Client: A tryptophan sits among the leucines and arginines of this site, on an HTH tetR-type domain-containing protein from Gluconobacter wancherniae. What does such a surface want from a 66-residue minibinder?

The target is: MEAILEAATKLFAERGLQGTTMSAVAEESGTAPGSLYRFFRNRDEVWDALLDRYVALRYDQLSELRACAPLMTTQELARHMVQDMQNRFQLRKLAMSFLEIREDLAPRRRELRLEILRRTADVLQAHAPEADPERLPVIARMASQMLRMVAGLEKVEADGEGAVMPELERALCLYLTDTLRRVP

The starting binder is: SKIEKLAKKLFEKIEKIKNNKGLFEAIKEYAKVFKEYRKSKDPEEKKKYKEILEDAGAILEILLTG

Folding the sequences together gives this model.
């Protein structure tokens, strides 16, 4: 599997997706064609598997946070979430000058967002084992919406209104502290 | 070729992405390819650059999804 995806990455870089064939992938990976077809029916499935690899990187970040969440204060967790969103927003701003949003990827982006929300709820449960698990999806959705304020708040800071990003961190911390303490 | 070398650098940076620093480095390489795409007046060159940008762009778009 990894050898196939490594070979495919090299070929996609050299020839593009349209210029890459299953025969070339088999040759480059050192995989017998029958074995390759056992994993993937066609080139588009190889491409989808490559995209899934990068989706998994997003999930791995949340898995690492989940593992650390029991050892963090709620303020540390809120700060991490805000800082991560700030960093991602800055990267997005940089990228938007060059990238076009691809509509054909909209279903994959939607699935990714839903899974990120599920994994965020898992982080919250690890952080607060006594919290009611039935409430965590709504809390994760609210936290996600608060974090989306980063874009608007950066404009406010740029306009010289002071340091409002620490207030988002405080608001998120206060919200999580209160709502995660509640047992039904 | 120049196109192949730029594509190789871009996808090498994409393969190394582990965190936001790696993502930043890949976006910088993407921007270099984009600038060459915009400068090119040869239709064959522009088509090759566009294919690279579309493939790499799909990966970067997924990694930037929040």

Consultant: We can compare each variant with the baseline, the best design so far. All structures and binding changes here are computed, and none is confirmed by measurement. Replaced residues belong to the binder, and the partners they touch to the target.

Client: Take tyrosine in place of Glu61 and glutamate in place of Gly66. Glu61, in helix 3, touches Ile101, hydrogen-bonds to the Arg102 backbone and forms a salt bridge with Arg109. The terminal Gly66 grazes Arg58, Arg88, Arg113 and Ile116.

Consultant: Predicted binding is reduced, and the variant has no reliable placement. Losing the salt bridge may contribute, but either replacement could be responsible.

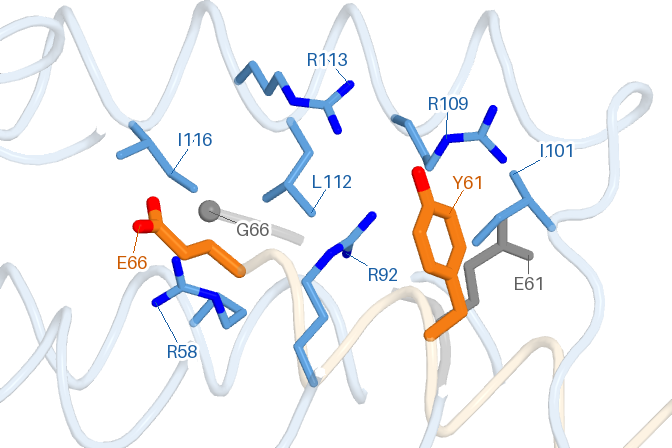
Tyr61 and Glu66 overlaid on the baseline pose near target Arg58, Arg109 and Arg113, with old side chains gray, new ones orange and target residues blue. Each close-up shows one of several predicted models, with close polar atoms joined by dashes; the text follows the consensus of the predictions, so the two can differ.

Client: What about histidine in place of Ala58, which rests against Arg102?

Consultant: It comes out far behind in the prediction, with no trustworthy pose. The ring probably needs more room than this face of helix 3 has.

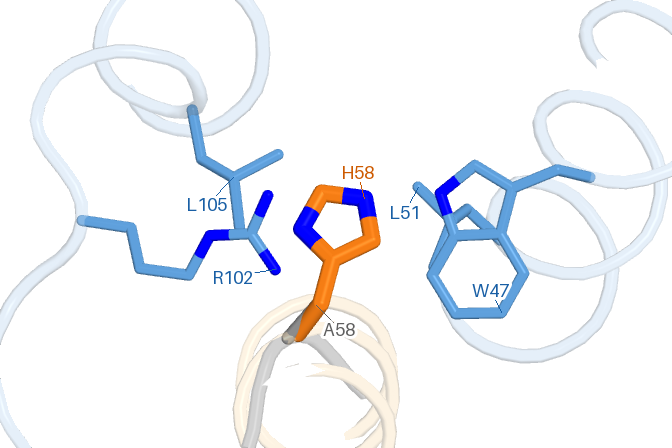
His58 overlaid on the baseline pose near target Trp47, Leu51 and Arg102.

Client: And lysine in place of Ile62, which contacts Leu51, Val55 and Arg108?

Consultant: The modelled interface deteriorates sharply, leaving the new contacts uncertain. A positive charge likely suits neither the hydrophobic patch nor the arginine beside it.

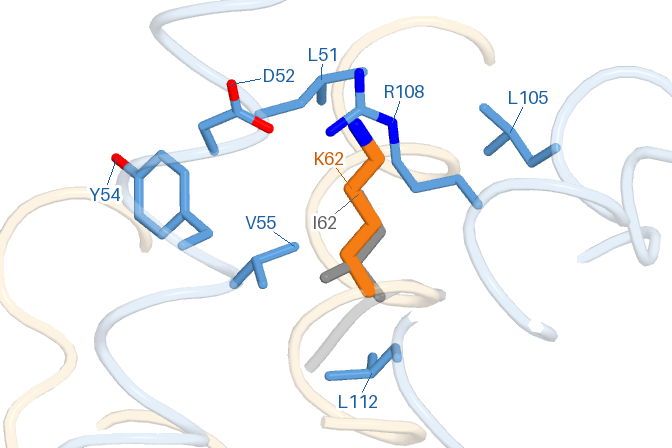
Lys62 overlaid on the baseline pose near target Leu51, Val55 and Arg108.

Client: Suppose we combine valine in place of Ala7, lysine in place of Glu54 and arginine in place of Leu64. Ala7 brushes Ala13, Glu54 has a backbone hydrogen bond with Arg102, and Leu64 lies against Leu91.

Consultant: That variant is predicted to bind far worse and cannot be placed with confidence. Added positive charge may be unwelcome at an arginine-rich site, though no replacement is tested alone.

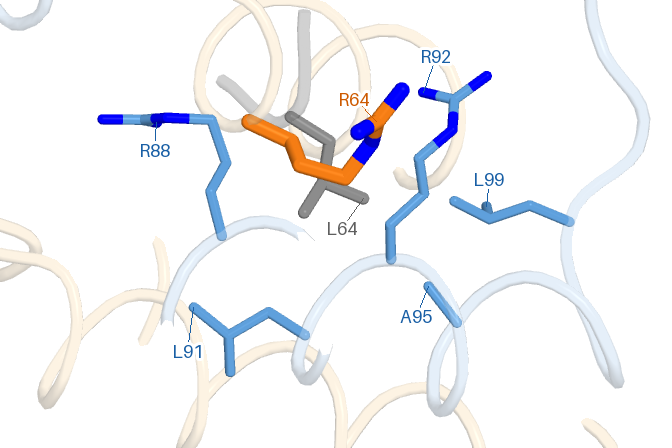
Arg64 overlaid on the baseline pose near target Arg88, Leu91 and Arg92.

Client: How does arginine in place of Lys18 fare? That loop lysine only just reaches Gln61.

Consultant: Predicted binding is essentially unchanged, so the baseline keeps lysine. Arginine has the same charge and the same marginal contact, which probably explains it.

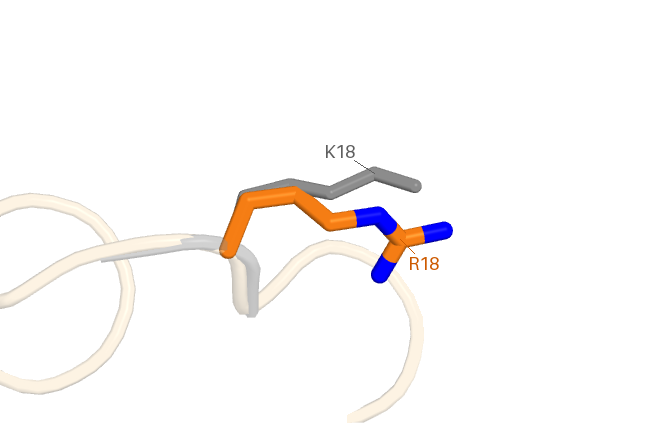
Arginine in place of Lys18, with no target residue close enough to draw.

Client: In helix 2, Leu23 leans on Leu91. What happens with phenylalanine in place of Leu23?

Consultant: Predicted binding is greatly reduced, and no dependable pose emerges. Both residues are hydrophobic, so the ring's size or shape is the likelier problem.

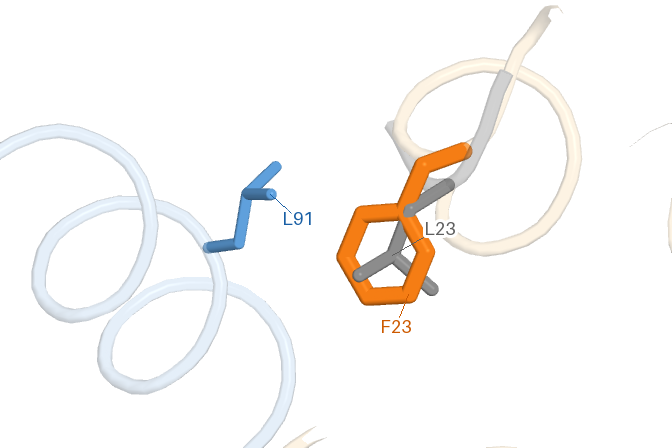
Phe23 overlaid on the baseline pose beside target Leu91.

Client: Consider phenylalanine in place of both Ile62, by Leu51, Val55 and Arg108, and Leu64, by Leu91.

Consultant: The pair comes out far behind in the prediction, its placement unresolved. One or both rings may crowd spaces that fit aliphatic side chains.

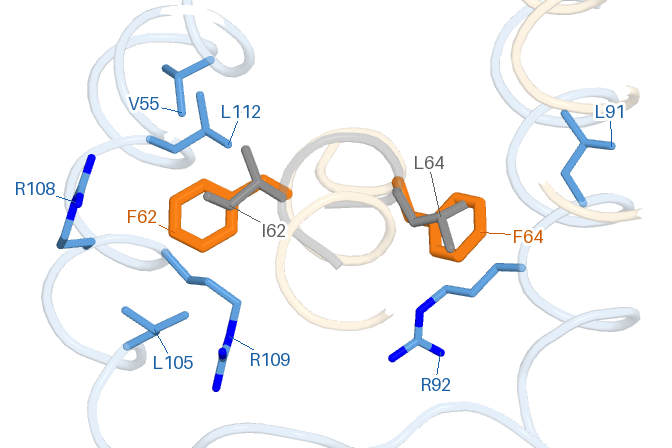
Phe62 and Phe64 with target Val55, Leu91, Arg92 and Arg108.

Client: What of aspartate in place of Gly66, with its faint contacts to Ile116 and the nearby arginines?

Consultant: It is predicted to bind much worse. There is no reliable pose, so contacts cannot explain why. Nearby arginines evidently do not guarantee a gain from an acid.

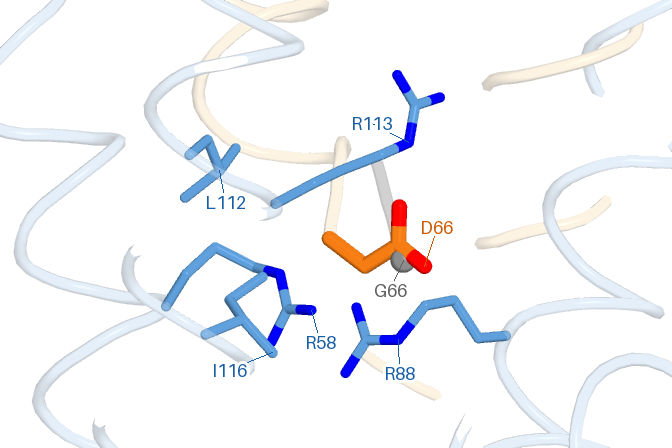
Asp66 overlaid on the baseline pose near target Arg58, Arg88 and Arg113.

Client: Now tryptophan in place of Ile17, tyrosine in place of Ile62 and arginine in place of Leu63. Ile17 skims Leu57, Ile62 meets Leu51, Val55 and Arg108, and Leu63 touches Tyr54 and Leu57.

Consultant: The modelled interface deteriorates severely, with no clear docking position. Extra bulk or charge against hydrophobic surface could be the cause, but the effects cannot be separated.

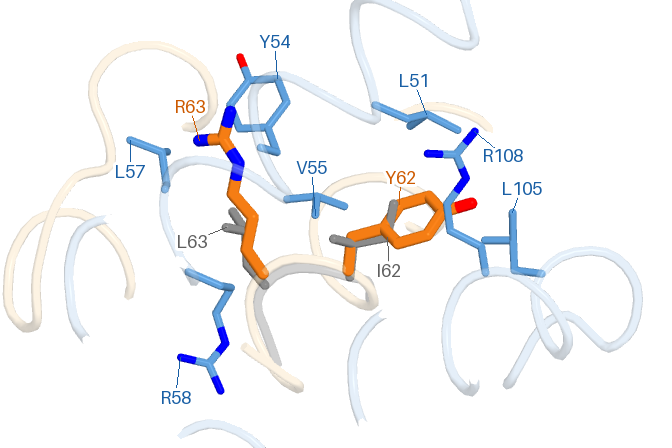
Tyr62 and Arg63 overlaid on the baseline pose near target Leu51, Tyr54 and Leu57.

Client: And phenylalanine in place of Asn20, a helix 2 residue that touches Leu91?

Consultant: Predicted binding is improved, and this becomes the baseline. Phe20 keeps Leu91 and also reaches Asp84, Asn87 and Arg88. The ring probably covers a stretch of target helix that the smaller, polar asparagine leaves open.

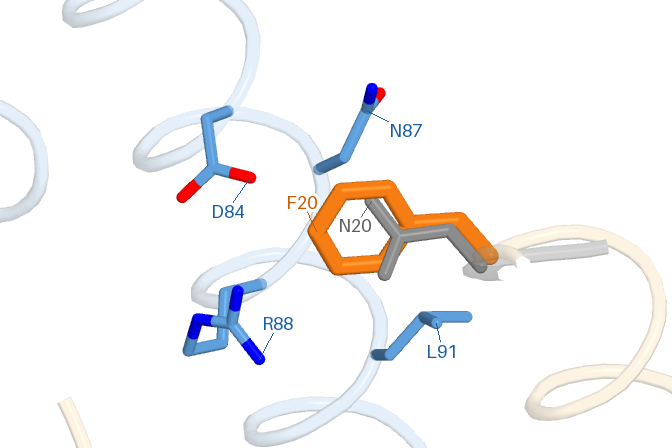
Phe20 with target Asp84, Asn87, Arg88 and Leu91.

Client: In helix 1, take methionine in place of Phe11 and phenylalanine in place of Glu15. The old residues contact Ala13 and Thr9, respectively.

Consultant: This variant comes out ahead in the prediction, and both replacements carry forward. Met11 spans Thr9 and Ala13. Phe15 lies against Glu2, Leu5, Glu6, Thr9 and Arg53, with a backbone hydrogen bond to Arg53. Wider coverage and the removal of an acid near target glutamates may outweigh contacts lost in binder helix 3, though neither replacement earns the credit alone.

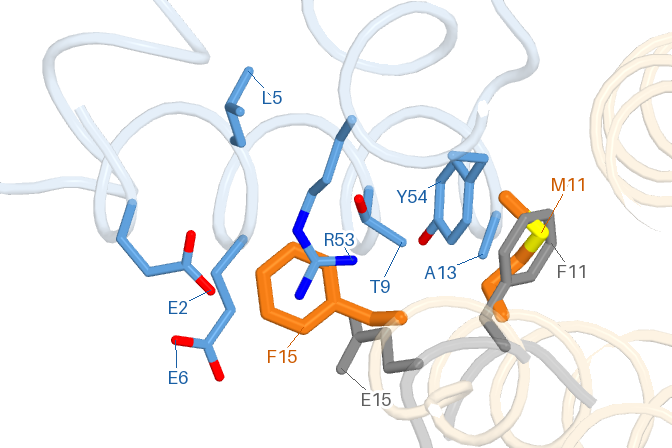
Met11 and Phe15 with target Leu5, Thr9, Ala13 and Arg53.

Client: What about tyrosine in place of Glu51, phenylalanine in place of Gly57 and methionine in place of Leu60? Glu51 grazes Gln18, Gly57 grazes Leu99, and Leu60 sits against Leu99.

Consultant: It is predicted to bind worse, so the baseline stands. Tyr51 meets Gln18 and Phe57 reaches Met96, Leu99 and Arg102, but Met60 has no consistent partner. The binder also loses Asp55's salt bridge to Arg102 and Ile62's backbone hydrogen bond with Arg58. The added bulk may disturb the surrounding fit.

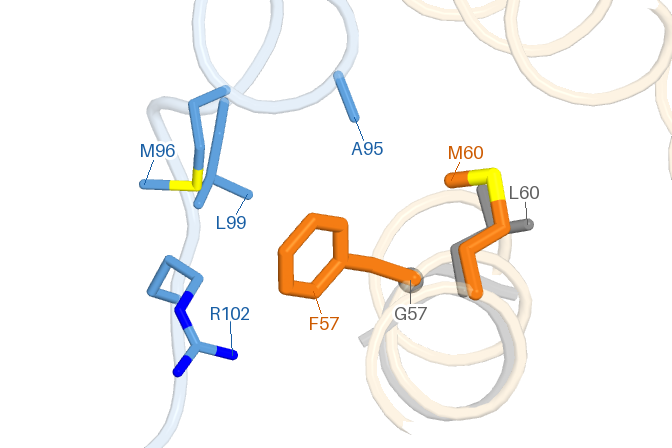
Phe57 and Met60 with target Ala95, Met96, Leu99 and Arg102.

Client: Asp55 touches Trp47 as well as pairing with Arg102. How does methionine in place of Asp55 do?

Consultant: The modelled interface improves, and Met55 joins the baseline. It gives up the salt bridge but nestles against Phe12, Gly16, Leu17 and Trp47, while binder Glu51 gains contact with Gly16 and Leu17. This largely nonpolar patch seems to prefer a flexible hydrophobic chain to a charge.

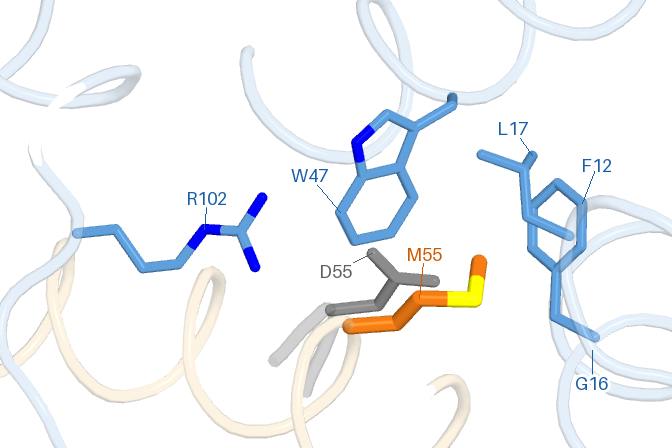
Met55 with target Phe12, Gly16, Leu17, Trp47 and Arg102.

Client: Consider leucine in place of Ile14, glutamate in place of Thr65 and proline in place of Gly66. Ile14 has packing and a backbone hydrogen bond with Tyr54. Thr65 touches Leu112 and Arg113 and has a backbone hydrogen bond with Arg58. Gly66 skims Met85 and several arginines.

Consultant: Together they are predicted to bind better, and all enter the baseline. Leu14 keeps only the hydrogen bond. Glu65 retains threonine's contacts and adds salt bridges to Arg109 and Arg113. Pro66 settles against Phe89 and Arg92, with a backbone hydrogen bond to Arg148. Charge pairing and a stiffer tail plausibly help, in unknown shares.

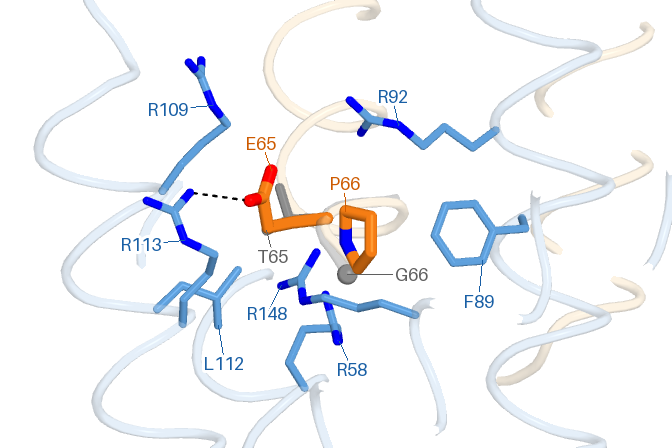
Glu65 and Pro66 with target Phe89, Arg92, Arg109, Arg113 and Arg148.

Client: And histidine in place of Leu60, which contacts Leu99, with glutamate in place of Pro66, which meets Phe89, Arg92 and Arg148?

Consultant: Predicted binding is sharply reduced. His60 still touches Leu99, but Glu66 trades proline's partners for Met85. That loss may matter, as may the more polar side chain at 60.

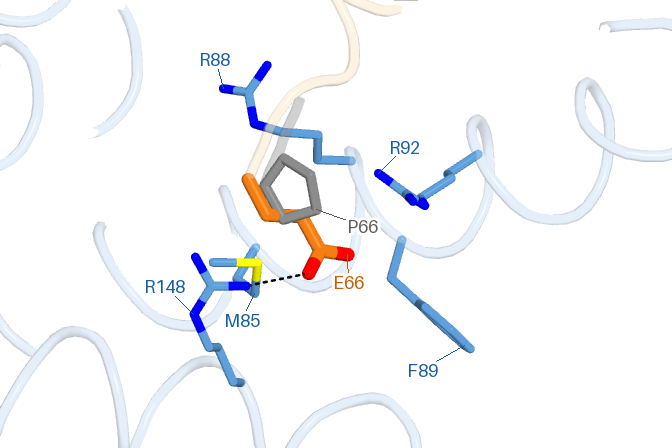
Glu66 with target Met85, Phe89, Arg92 and Arg148.

Client: What about aspartate in place of both Phe20 and Met55? Phe20 covers Asp84, Asn87, Arg88 and Leu91, and Met55 touches Phe12, Leu17 and Trp47.

Consultant: This comes out far behind in the prediction. Asp20 keeps Leu91 but puts its charge near the target's Asp84, and Asp55 holds only Trp47. Binder Lys8 and Lys48 also lose their links to Glu14. Lost packing and charge repulsion are likely causes, consistent with the earlier single replacements at these positions.

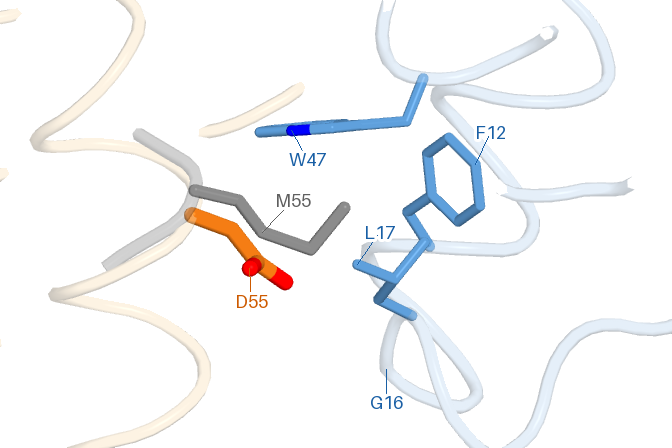
Asp55 with target Phe12, Gly16, Leu17 and Trp47.

Client: Which design is best overall?

Consultant: The one carrying Met11, Leu14, Phe15, Phe20, Met55, Glu65 and Pro66. It is predicted to bind far better than the start, with a confidently modelled interface.

Its sequence is: SKIEKLAKKLMEKLFKIKNFKGLFEAIKEYAKVFKEYRKSKDPEEKKKYKEILEMAGAILEILLEP

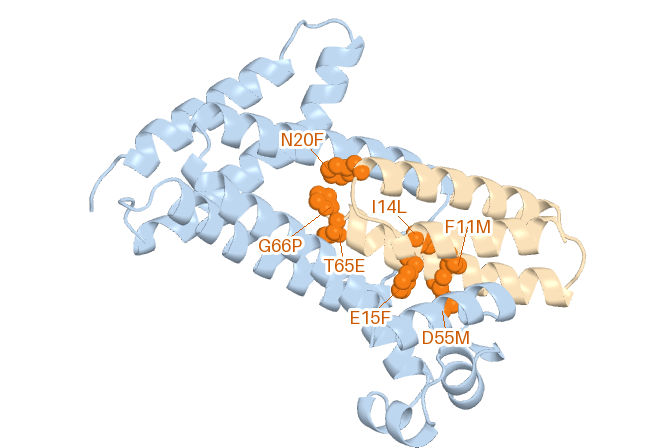
The final complex, with the target pale blue, the binder pale orange and side chains that differ from the start as orange spheres.

Client: So what does this target want from a binder?

Consultant: The predictions most clearly favor an aromatic ring at binder position 20, beside target Arg88 and Leu91, and methionine at 55, against target Phe12, Leu17 and Trp47. As groups, they favor Met11 with Phe15 along the target's first helix, and Leu14 with a tail whose Glu65 pairs with arginines and whose Pro66 meets Phe89.

They also favor keeping the binder's small Ala58 and aliphatic Leu23 and Ile62. Evidence for keeping Leu60, Glu61, Leu63 and Leu64 comes only from combined replacements. Binder Phe24, Ile27, Tyr30 and Phe34 cover the target's hydrophobic surface from Leu91 to Leu99, but are untested.

The predictions argue against extra bulk at 23 and 58, lysine at 62 and probably rings there too, and acids at 20, 55 and 66. Even among so many arginines, a negative charge appears to help only where it is placed to pair with them.